# Side-chain swaps in a minibinder for Rheacalcin-2-like

The target is Rheacalcin-2-like, from Podarcis.

Target sequence: MSLISCFHCVLLGLLATDFFPRGTKAVECPTGWLLHGAYCYGVFSAKLSWKEADEDCMAYSKRGHLASILSSSQGAMISSHLQTLEDEEDFPTGIWIGLHDPNKKGYWKWADRSILNYSPWSKEEVLLEPGTPTKGGCVYLSARTDFAKFHIAPCSEKMRYMCKMMFG

Starting binder: MKKYGNLTAEEFYFRFAKSEIEAYLKDHKIELTEEQIAAYTYRFMKELAAVPDKAAVSDAKGLRKHMRKFNKKIKEEHQ

In silico complex, binder last:
């Protein structure tokens, strides 16, 4: 028997013992992920560039992307969730989310193509009028603003990231 | 079996757990073979299923606390 065959037998046993089917919530987010609306939000410890992180989110689900934040109430839930995950030791300074400026003209776009109608920029970020050339960049949430404000960094920077997925 | 996007639940949880373990190993400069990482990933899944108080690991905070304890044991085994 291959190692793969033994792996499937072990996981099937785990599912039968209560590990995965906890009974439960109306929507089936993975354990430890935040449920909001029809979506599940999960934080990953790997540190990747913005593009690599978005690609990893898509590897889990075809509709998976770096998370969009579309309202203040959603932002507050995500902020609270990330604060519960914060540890002093290994928690990075930032968590990638799906906002970026791919054309370097200040037309910020969500990776999941959601409409941009909520953008709580940190006071550290001085944004020019849309259409004005920029250096581009990608957006992260920072512990120093309680994961509640948008901060800009070069998209090549490696950070932990949050995926948004719809399951079911 | 229930699905999580493109993956079965089994595939999803294995991939996620492996990714978290690999990130810890990289941060702590611990080099293991792919077989060793897979073995630790299976051990983690088994330990999580065996937790008597499921509520203690049913939210993000509890699950991550359990993961941190697990990863510290890997570090101790490979100093």
């Amino acid at each position: 028997m291959s190692l793969i065959s033994c792996f499937h037998c072990v996981l099937l046993g785990l599912l039968a013992t209560d590990f995965f089917p906890r009974g439960t919530k109306a929507v089936e987010c993975p354990t430890g992920w935040l449920l909001h609306g029809a979506y599940c939000y999960g934080v990953f410890s790997a540190k990747l560039s913005w593009k690599e992180a978005d690609e990893d989110c898509m590897a889990y689900s075809k509709r998976g992307h770096l998370a969009s934040i579309l309202s203040s109430s959603q932002g507050a839930m995500i902020s609270s969730h990330l604060q519960t995950l914060e540890d002093e030791e290994d928690f990075p300074t930032g968590i990638w989310i799906g906002l970026h400026d791919p054309n370097k003209k200040g037309y910020w776009k969500w990776a999941d193509r959601s409409i941009l109608n909520y953008s709580p920029w940190s006071k550290e970020e001085v944004l020019l009028e849309p259409g004005t050339p920029t250096k581009g960049g990608c957006v992260y949430l920072s512990a120093r603003t309680d994961f509640a404000k948008f901060h800009i960094a070069p998209c090549s920077e490696k950070m932990r990231y949050m995926c948004k997925m719809m399951f079911g | 079996m229930k699905k999580y996007g493109n993956l079965t639940a089994e595939e999803f949880y294995f991939r996620f757990a492996k990714s978290e373990i690999e990130a810890y190993l990289k941060d702590h400069k611990i080099e293991l073979t792919e077989e060793q990482i897979a073995a630790y990933t299976y051990r983690f899944m088994k330990e999580l299923a065996a937790v008597p108080d499921k509520a203690a690991v049913s939210d993000a905070k509890g699950l991550r606390k359990h993961m941190r304890k697990f990863n510290k044991k890997i570090k101790e085994e490979h100093q």

All structures and outcomes here are computed predictions, and none has been confirmed by experiment.

## Design 1: Binder positions 4 and 68

Swapping Tyr4 to Met and Arg68 to Lys weakens the modelled interaction relative to the template, the best design so far, which for now is the starting binder. The loop at position 4 loses an aromatic ring, while helix 4 keeps its positive charge. Neither binder has a reliable placement on the target, so contacts cannot explain the result. Both swaps are dropped.

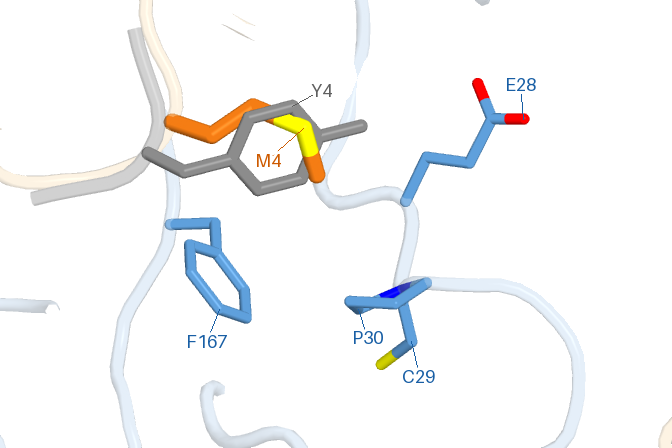
Tyr4 to Met with target Glu28, Cys29, Pro30 and Phe167, showing the old side chain in gray, the new one in orange and target residues in blue. Only one of the repeated predictions is pictured each time, with dashes for its possible hydrogen bonds; the text counts only contacts that most of the models share.

## Design 2: Binder positions 4 and 16

With Tyr4 to Phe and Phe16 to Met, the modelled interaction gets weaker. One swap removes a hydroxyl, and the other replaces a rigid ring in helix 1 with a flexible chain. The placement remains uncertain and the two effects cannot be separated. The template stands.

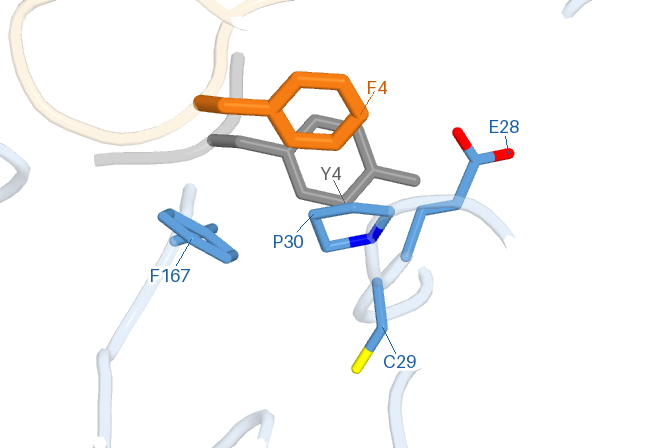
Tyr4 to Phe with target Glu28, Cys29, Pro30 and Phe167.

## Design 3: Binder positions 23 and 27

Ala23 to Leu and Asp27 to Glu together give a weaker modelled interaction. Both lengthen side chains in helix 1, the second without changing its charge. There are no dependable contacts to interpret, and neither swap is kept.

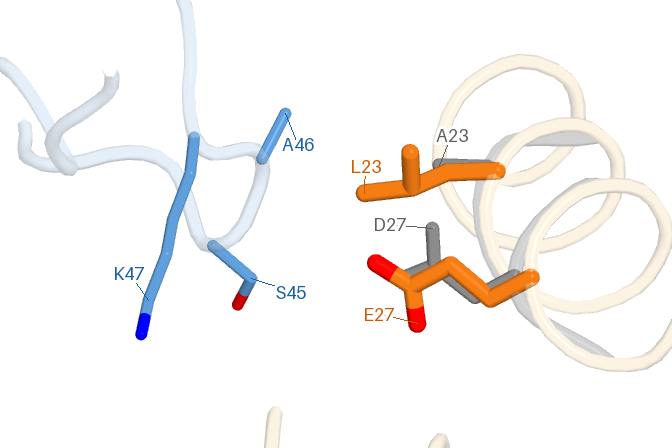
Ala23 to Leu and Asp27 to Glu with target Ser45, Ala46 and Lys47, the old binder overlaid on the new pose.

## Design 4: Binder positions 1 and 58

After Met1 to Val and Ser58 to Pro, the modelled interaction is essentially unchanged. Valine shortens the first side chain, and proline restricts the backbone in helix 3, but the binder still finds no clear position on the target. The template is retained.

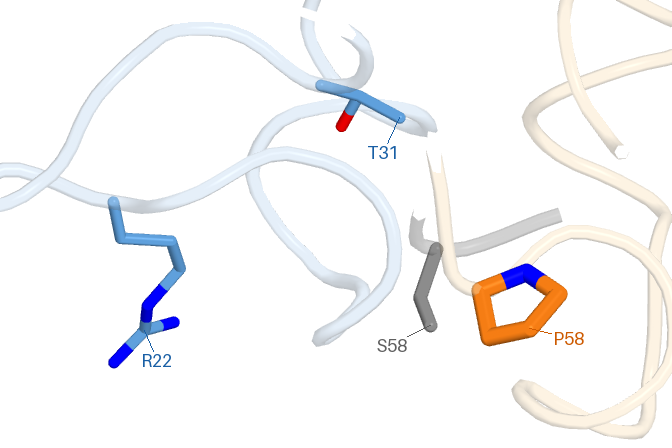
Ser58 to Pro with target Arg22 and Thr31.

## Design 5: Binder positions 4 and 59

Pairing Tyr4 to Phe with Asp59 to Thr makes the modelled interaction weaker. These loop swaps remove a hydroxyl and a negative charge, respectively, and leave the placement unresolved. Phe4 has now appeared in two weaker designs, though never alone. The pair is discarded.

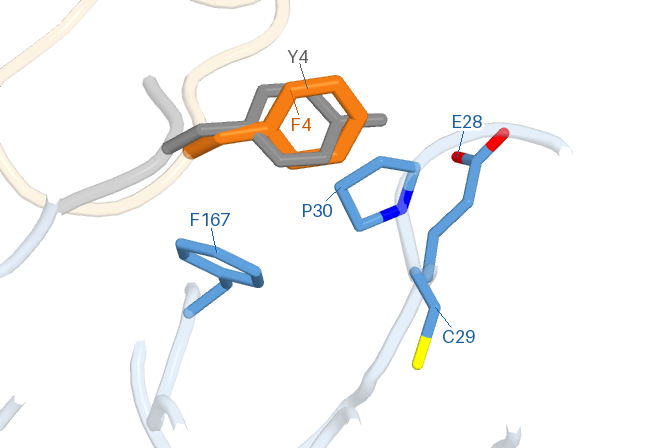
Tyr4 to Phe with target Glu28, Cys29, Pro30 and Phe167.

## Design 6: Binder positions 4 and 16

Tyr4 to Asn with Phe16 to Glu weakens the modelled interaction. Two aromatic rings give way to a small amide and an acid, reducing the nonpolar surface available for burial. That could matter, but the pose is too uncertain to tell. Neither swap goes forward.

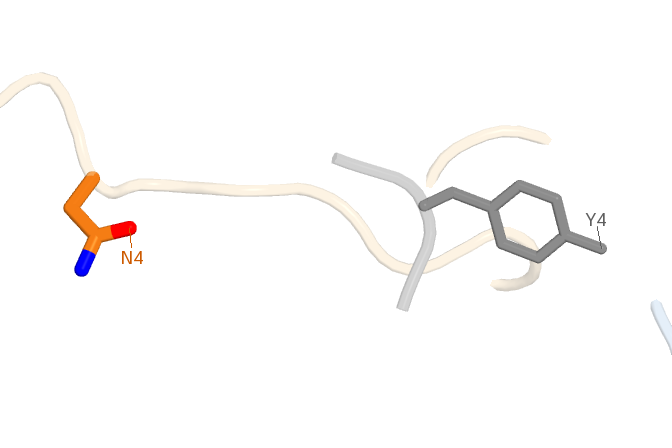
Tyr4 to Asn, the old binder overlaid on the new pose, with no target residue close enough to draw.

## Design 7: Binder positions 4 and 12

When Tyr4 to His accompanies Phe12 to Ile, the modelled interaction gets weaker. The loop receives a smaller, more polar ring, and helix 1 trades a flat ring for a branched chain. No trustworthy interface emerges to explain the loss, and the template stays.

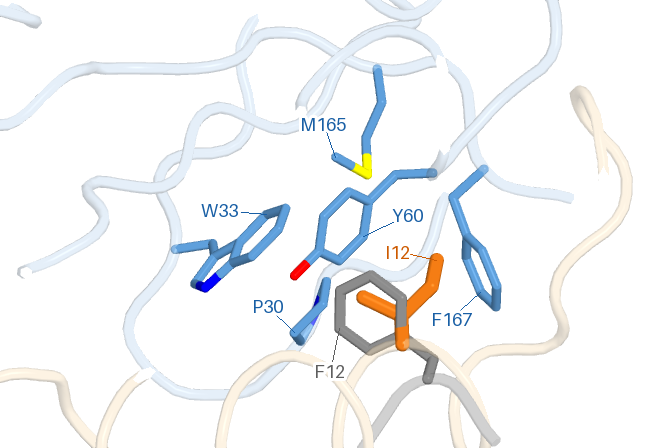
Phe12 to Ile with target Pro30, Trp33, Tyr60, Met165 and Phe167.

## Design 8: Binder position 23

The single swap Ala23 to Val yields a weaker modelled interaction. Valine is bulkier than alanine and less suited to a helix. Since leucine here also belonged to a weaker design, a small residue may be preferable, although no reliable contacts support this inference. Ala23 stays.

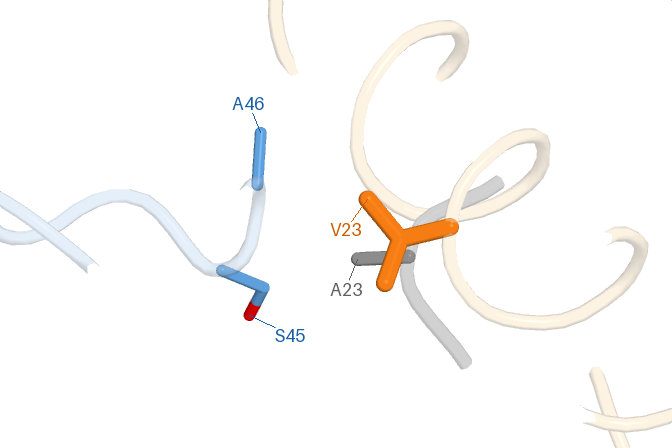
Ala23 to Val with target Ser45 and Ala46.

## Design 9: Binder positions 4 and 59

With Tyr4 to Asn and Asp59 to His, the modelled interaction gets stronger. The binder now has a credible placement, yet Asn4 makes no persistent contact and His59 only grazes target Thr31. So little contact does not explain the gain, and neither swap has been tested alone. Both pass into the new template.

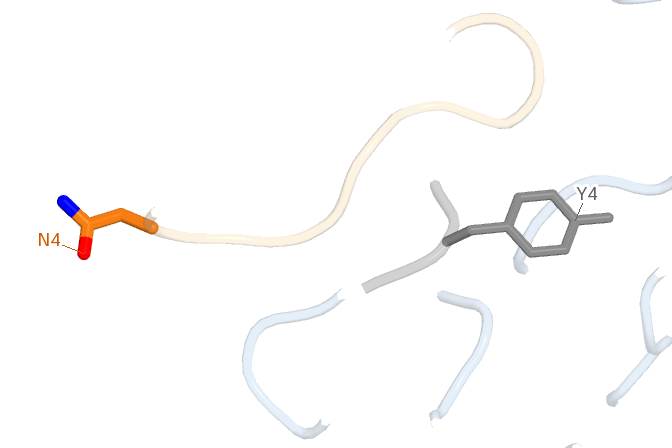
Tyr4 to Asn, the old binder overlaid on the new pose, with no target residue near enough to show.

## Design 10: Binder position 16

Swapping Phe16 to Val makes the modelled interaction much weaker. In the template, this helix 1 ring rests against target Trp33 and Phe44; with valine, the binder loses its defined placement. A short, branched side chain probably cannot cover that aromatic surface, a reading consistent with the weaker designs carrying Met16 and Glu16. Phe16 is kept.

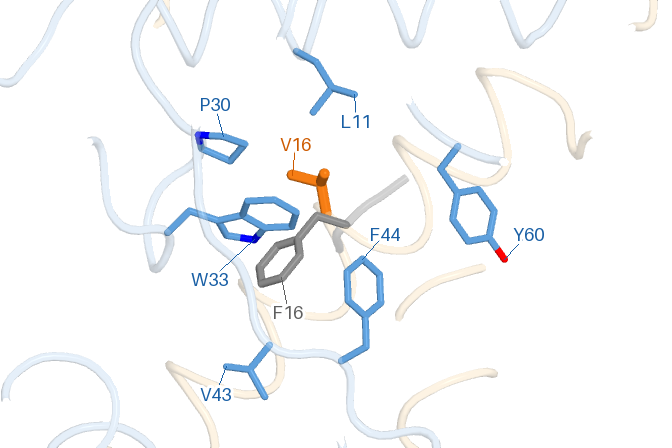
Phe16 to Val with target Pro30, Trp33, Val43, Phe44 and Tyr60.

## Design 11: Binder positions 7 and 12

Leu7 to Phe and Phe12 to Trp produce a far weaker modelled interaction. In the template, loop residue Leu7 lies against target Tyr60 and shares a backbone hydrogen bond with it. Phe12 nestles among target Pro30, Trp33, Tyr60, Met165 and Phe167.

With both side chains enlarged, the pose becomes unreliable. Crowding is plausible, though either swap could be responsible. Since the Ile12 design was also weaker, shape may matter here beyond hydrophobicity. The template is unchanged.

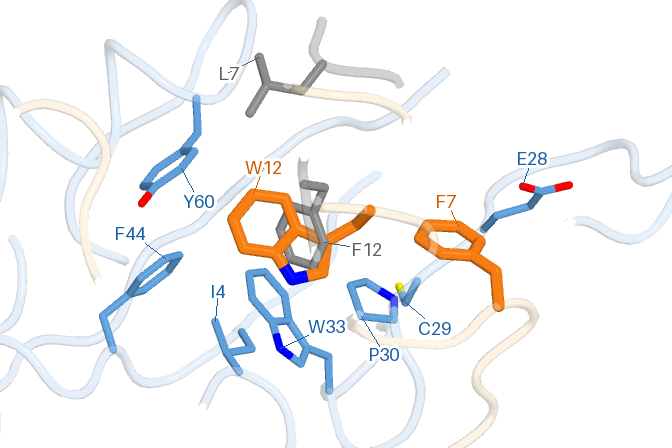
Phe12 to Trp and Leu7 to Phe with target Pro30, Trp33, Phe44 and Tyr60.

## Design 12: Binder positions 13 and 45

Combining Tyr13 to Leu with Met45 to Lys sharply weakens the modelled interaction. Tyr13, in helix 1, had leaned on target Phe20 and Pro30, while Met45, in helix 2, had no lasting target contact. The new binder has no settled position. Losing the ring may cost useful packing, but the added charge could also disturb the binder's own fold. Both swaps are dropped.

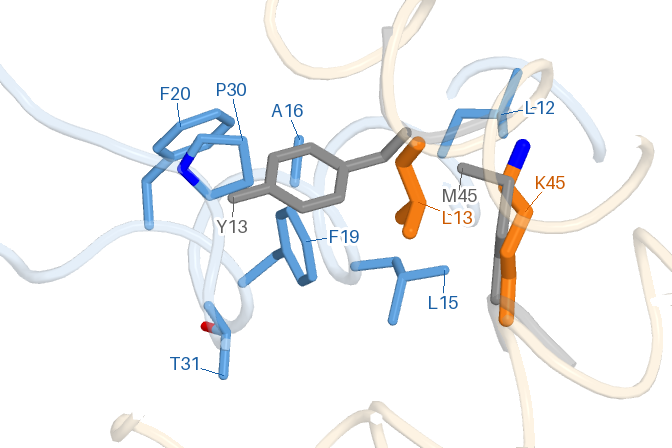
Tyr13 to Leu and Met45 to Lys with target Phe19, Phe20, Pro30 and Thr31.

## Design 13: Binder position 49

On swapping Ala49 to Val, the modelled interaction gets much weaker. The alanine, in helix 2, only brushes target Phe19, yet valine leaves the whole pose in doubt. That slight contact does not account for the size of the loss; a branched side chain may strain the helix. Ala49 remains.

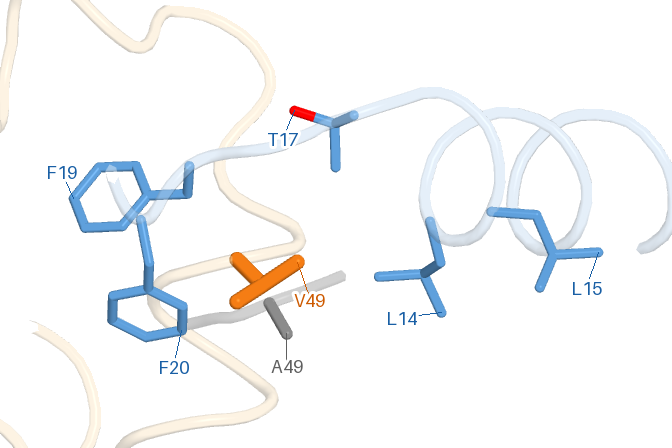
Ala49 to Val with target Leu14, Leu15, Thr17, Phe19 and Phe20.

## Design 14: Binder positions 16 and 17

Phe16 to Tyr and Ala17 to Tyr make the modelled interaction much stronger. Tyr16 preserves the aromatic contact with target Trp33 and Phe44 while adding a hydroxyl. Its helix 1 neighbor, Tyr17, has no consistent target contact, just as Ala17 had none.

The pose also shifts. Binder Gly5 and Leu7 lose their backbone hydrogen bonds to target Lys62 and Tyr60, respectively, and binder Tyr13 leaves target Phe20. A better overall fit may outweigh these losses, but the contacts do not establish why, or which tyrosine matters. This design becomes the template.

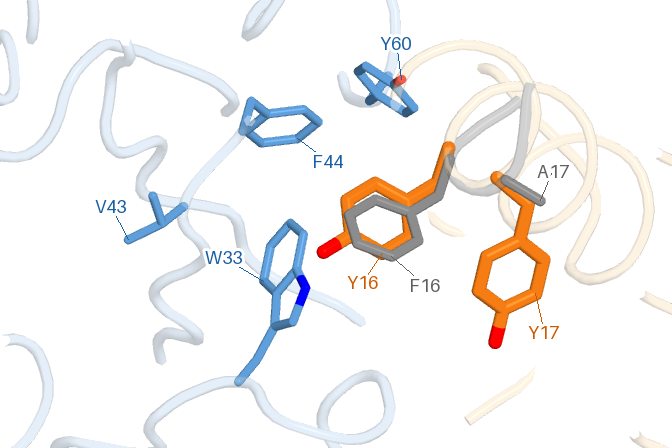
Phe16 to Tyr and Ala17 to Tyr with target Trp33, Val43, Phe44 and Tyr60, the old binder overlaid on the new pose.

## Design 15: Binder positions 13 and 16

A far weaker modelled interaction follows Tyr13 to Phe and Tyr16 to Leu. The template sets Tyr13 against target Pro30 and Tyr16 against target Trp33 and Phe44; the new binder cannot be placed reliably. Loss of the ring at 16 fits the pattern seen with methionine, glutamate and valine, but the missing hydroxyl at 13 may contribute too. Both tyrosines stay.

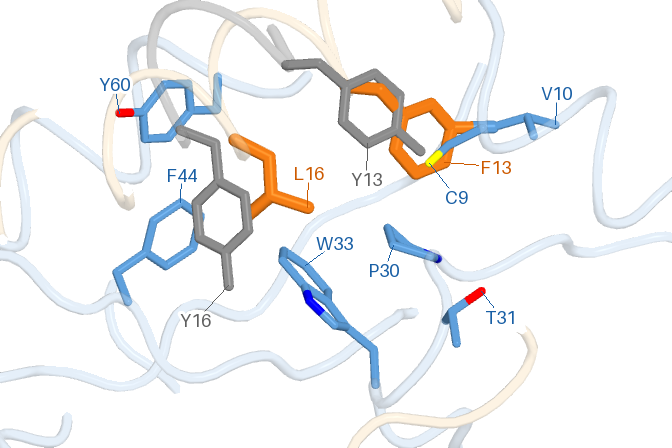
Tyr13 to Phe and Tyr16 to Leu with target Pro30, Thr31, Trp33, Phe44 and Tyr60.

## Design 16: Binder position 4

With Asn4 to Phe, the modelled interaction gets stronger. Where asparagine made no lasting contact, the ring settles against target Cys29, Pro30 and Phe167, plausibly burying nonpolar surface.

The pose shifts as well. Binder Lys2 gains a salt bridge to target Glu28, and binder Tyr13 now touches and hydrogen-bonds to target Thr31. Binder Arg64 loses its packing and salt bridge with target Glu88.

Phe4 also appeared in the weaker designs 2 and 5, but alongside other swaps and on a template with no clear placement. Its benefit may therefore depend on the rest of the interface. Phe4 joins the template.

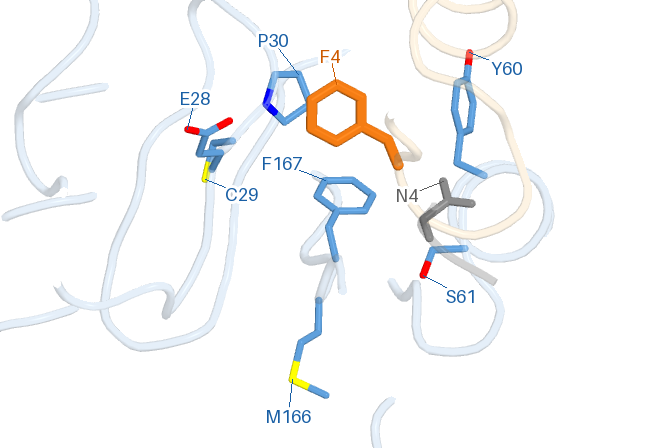
Asn4 to Phe with target Glu28, Cys29, Pro30 and Phe167.

## Design 17: Binder positions 60 and 64

Swapping Ala60 to Asn and Arg64 to Glu leaves the modelled interaction much weaker. Both lie in helix 4. Asn60 keeps alanine's contact with target Gly32, reaches target His81 and hydrogen-bonds to target Thr84. Glu64 still rests on target Leu85 and removes the like-charge pairing with target Arg160. Binder Ser58 also gains a backbone hydrogen bond to target Gly32.

These changes look favorable and do not explain the outcome. Burying polar groups, or placing an acid near the target's acidic loop, might cost more than the new bonds return. Neither swap is kept.

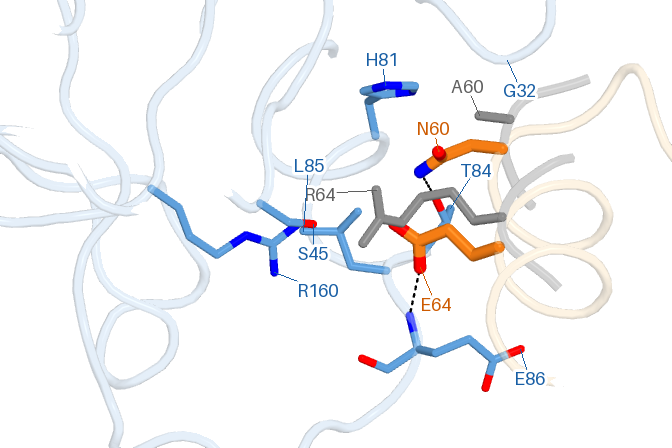
Ala60 to Asn and Arg64 to Glu with target Gly32, His81, Thr84, Leu85 and Arg160.

## The best design

Design 16 is the best overall, with a confidently modelled interface and a predicted interaction far stronger than at the start. Its net swaps are Tyr4 to Phe, Phe16 to Tyr, Ala17 to Tyr and Asp59 to His.

Final binder: MKKFGNLTAEEFYFRYYKSEIEAYLKDHKIELTEEQIAAYTYRFMKELAAVPDKAAVSHAKGLRKHMRKFNKKIKEEHQ

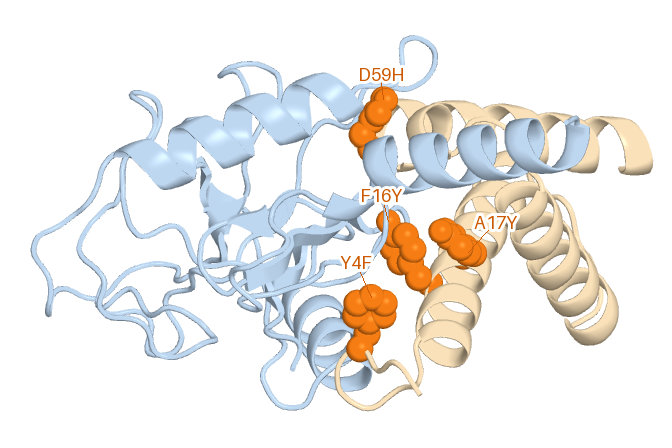
The final complex, with the target in pale blue, the binder in pale orange and side chains that differ from the start as orange spheres.

## What this target wants from a binder

The predictions favor an aromatic core on helix 1 and the loop before it. Binder Phe4 covers target Cys29, Pro30 and Phe167, and Phe12 fits among target Pro30, Trp33, Tyr60 and Phe167. Tyr13 lies against target Pro30 and Thr31, hydrogen-bonding to the latter. Tyr16 meets target Trp33 and Phe44 and hydrogen-bonds to the target's Val43 backbone.

Polar partners surround this core. Binder Lys2, Arg15 and Asp27 form salt bridges with target Glu28, Asp56 and Lys47, respectively. Binder Glu20 hydrogen-bonds to target Ser45, and the Asn6 backbone to that of target Tyr60. None of these was tested alone. From helix 4, Ala60, Leu63 and Arg64 contact target Gly32, Thr31 and Leu85, respectively.

The predictions favor keeping Tyr17 and His59, whose separate contributions are unknown, and alanine at 23 and 49. They argue against removing the ring at 16 and, less conclusively because the swaps came in pairs, against enlarging Leu7, replacing Phe12 or Tyr13, or combining Asn60 with Glu64.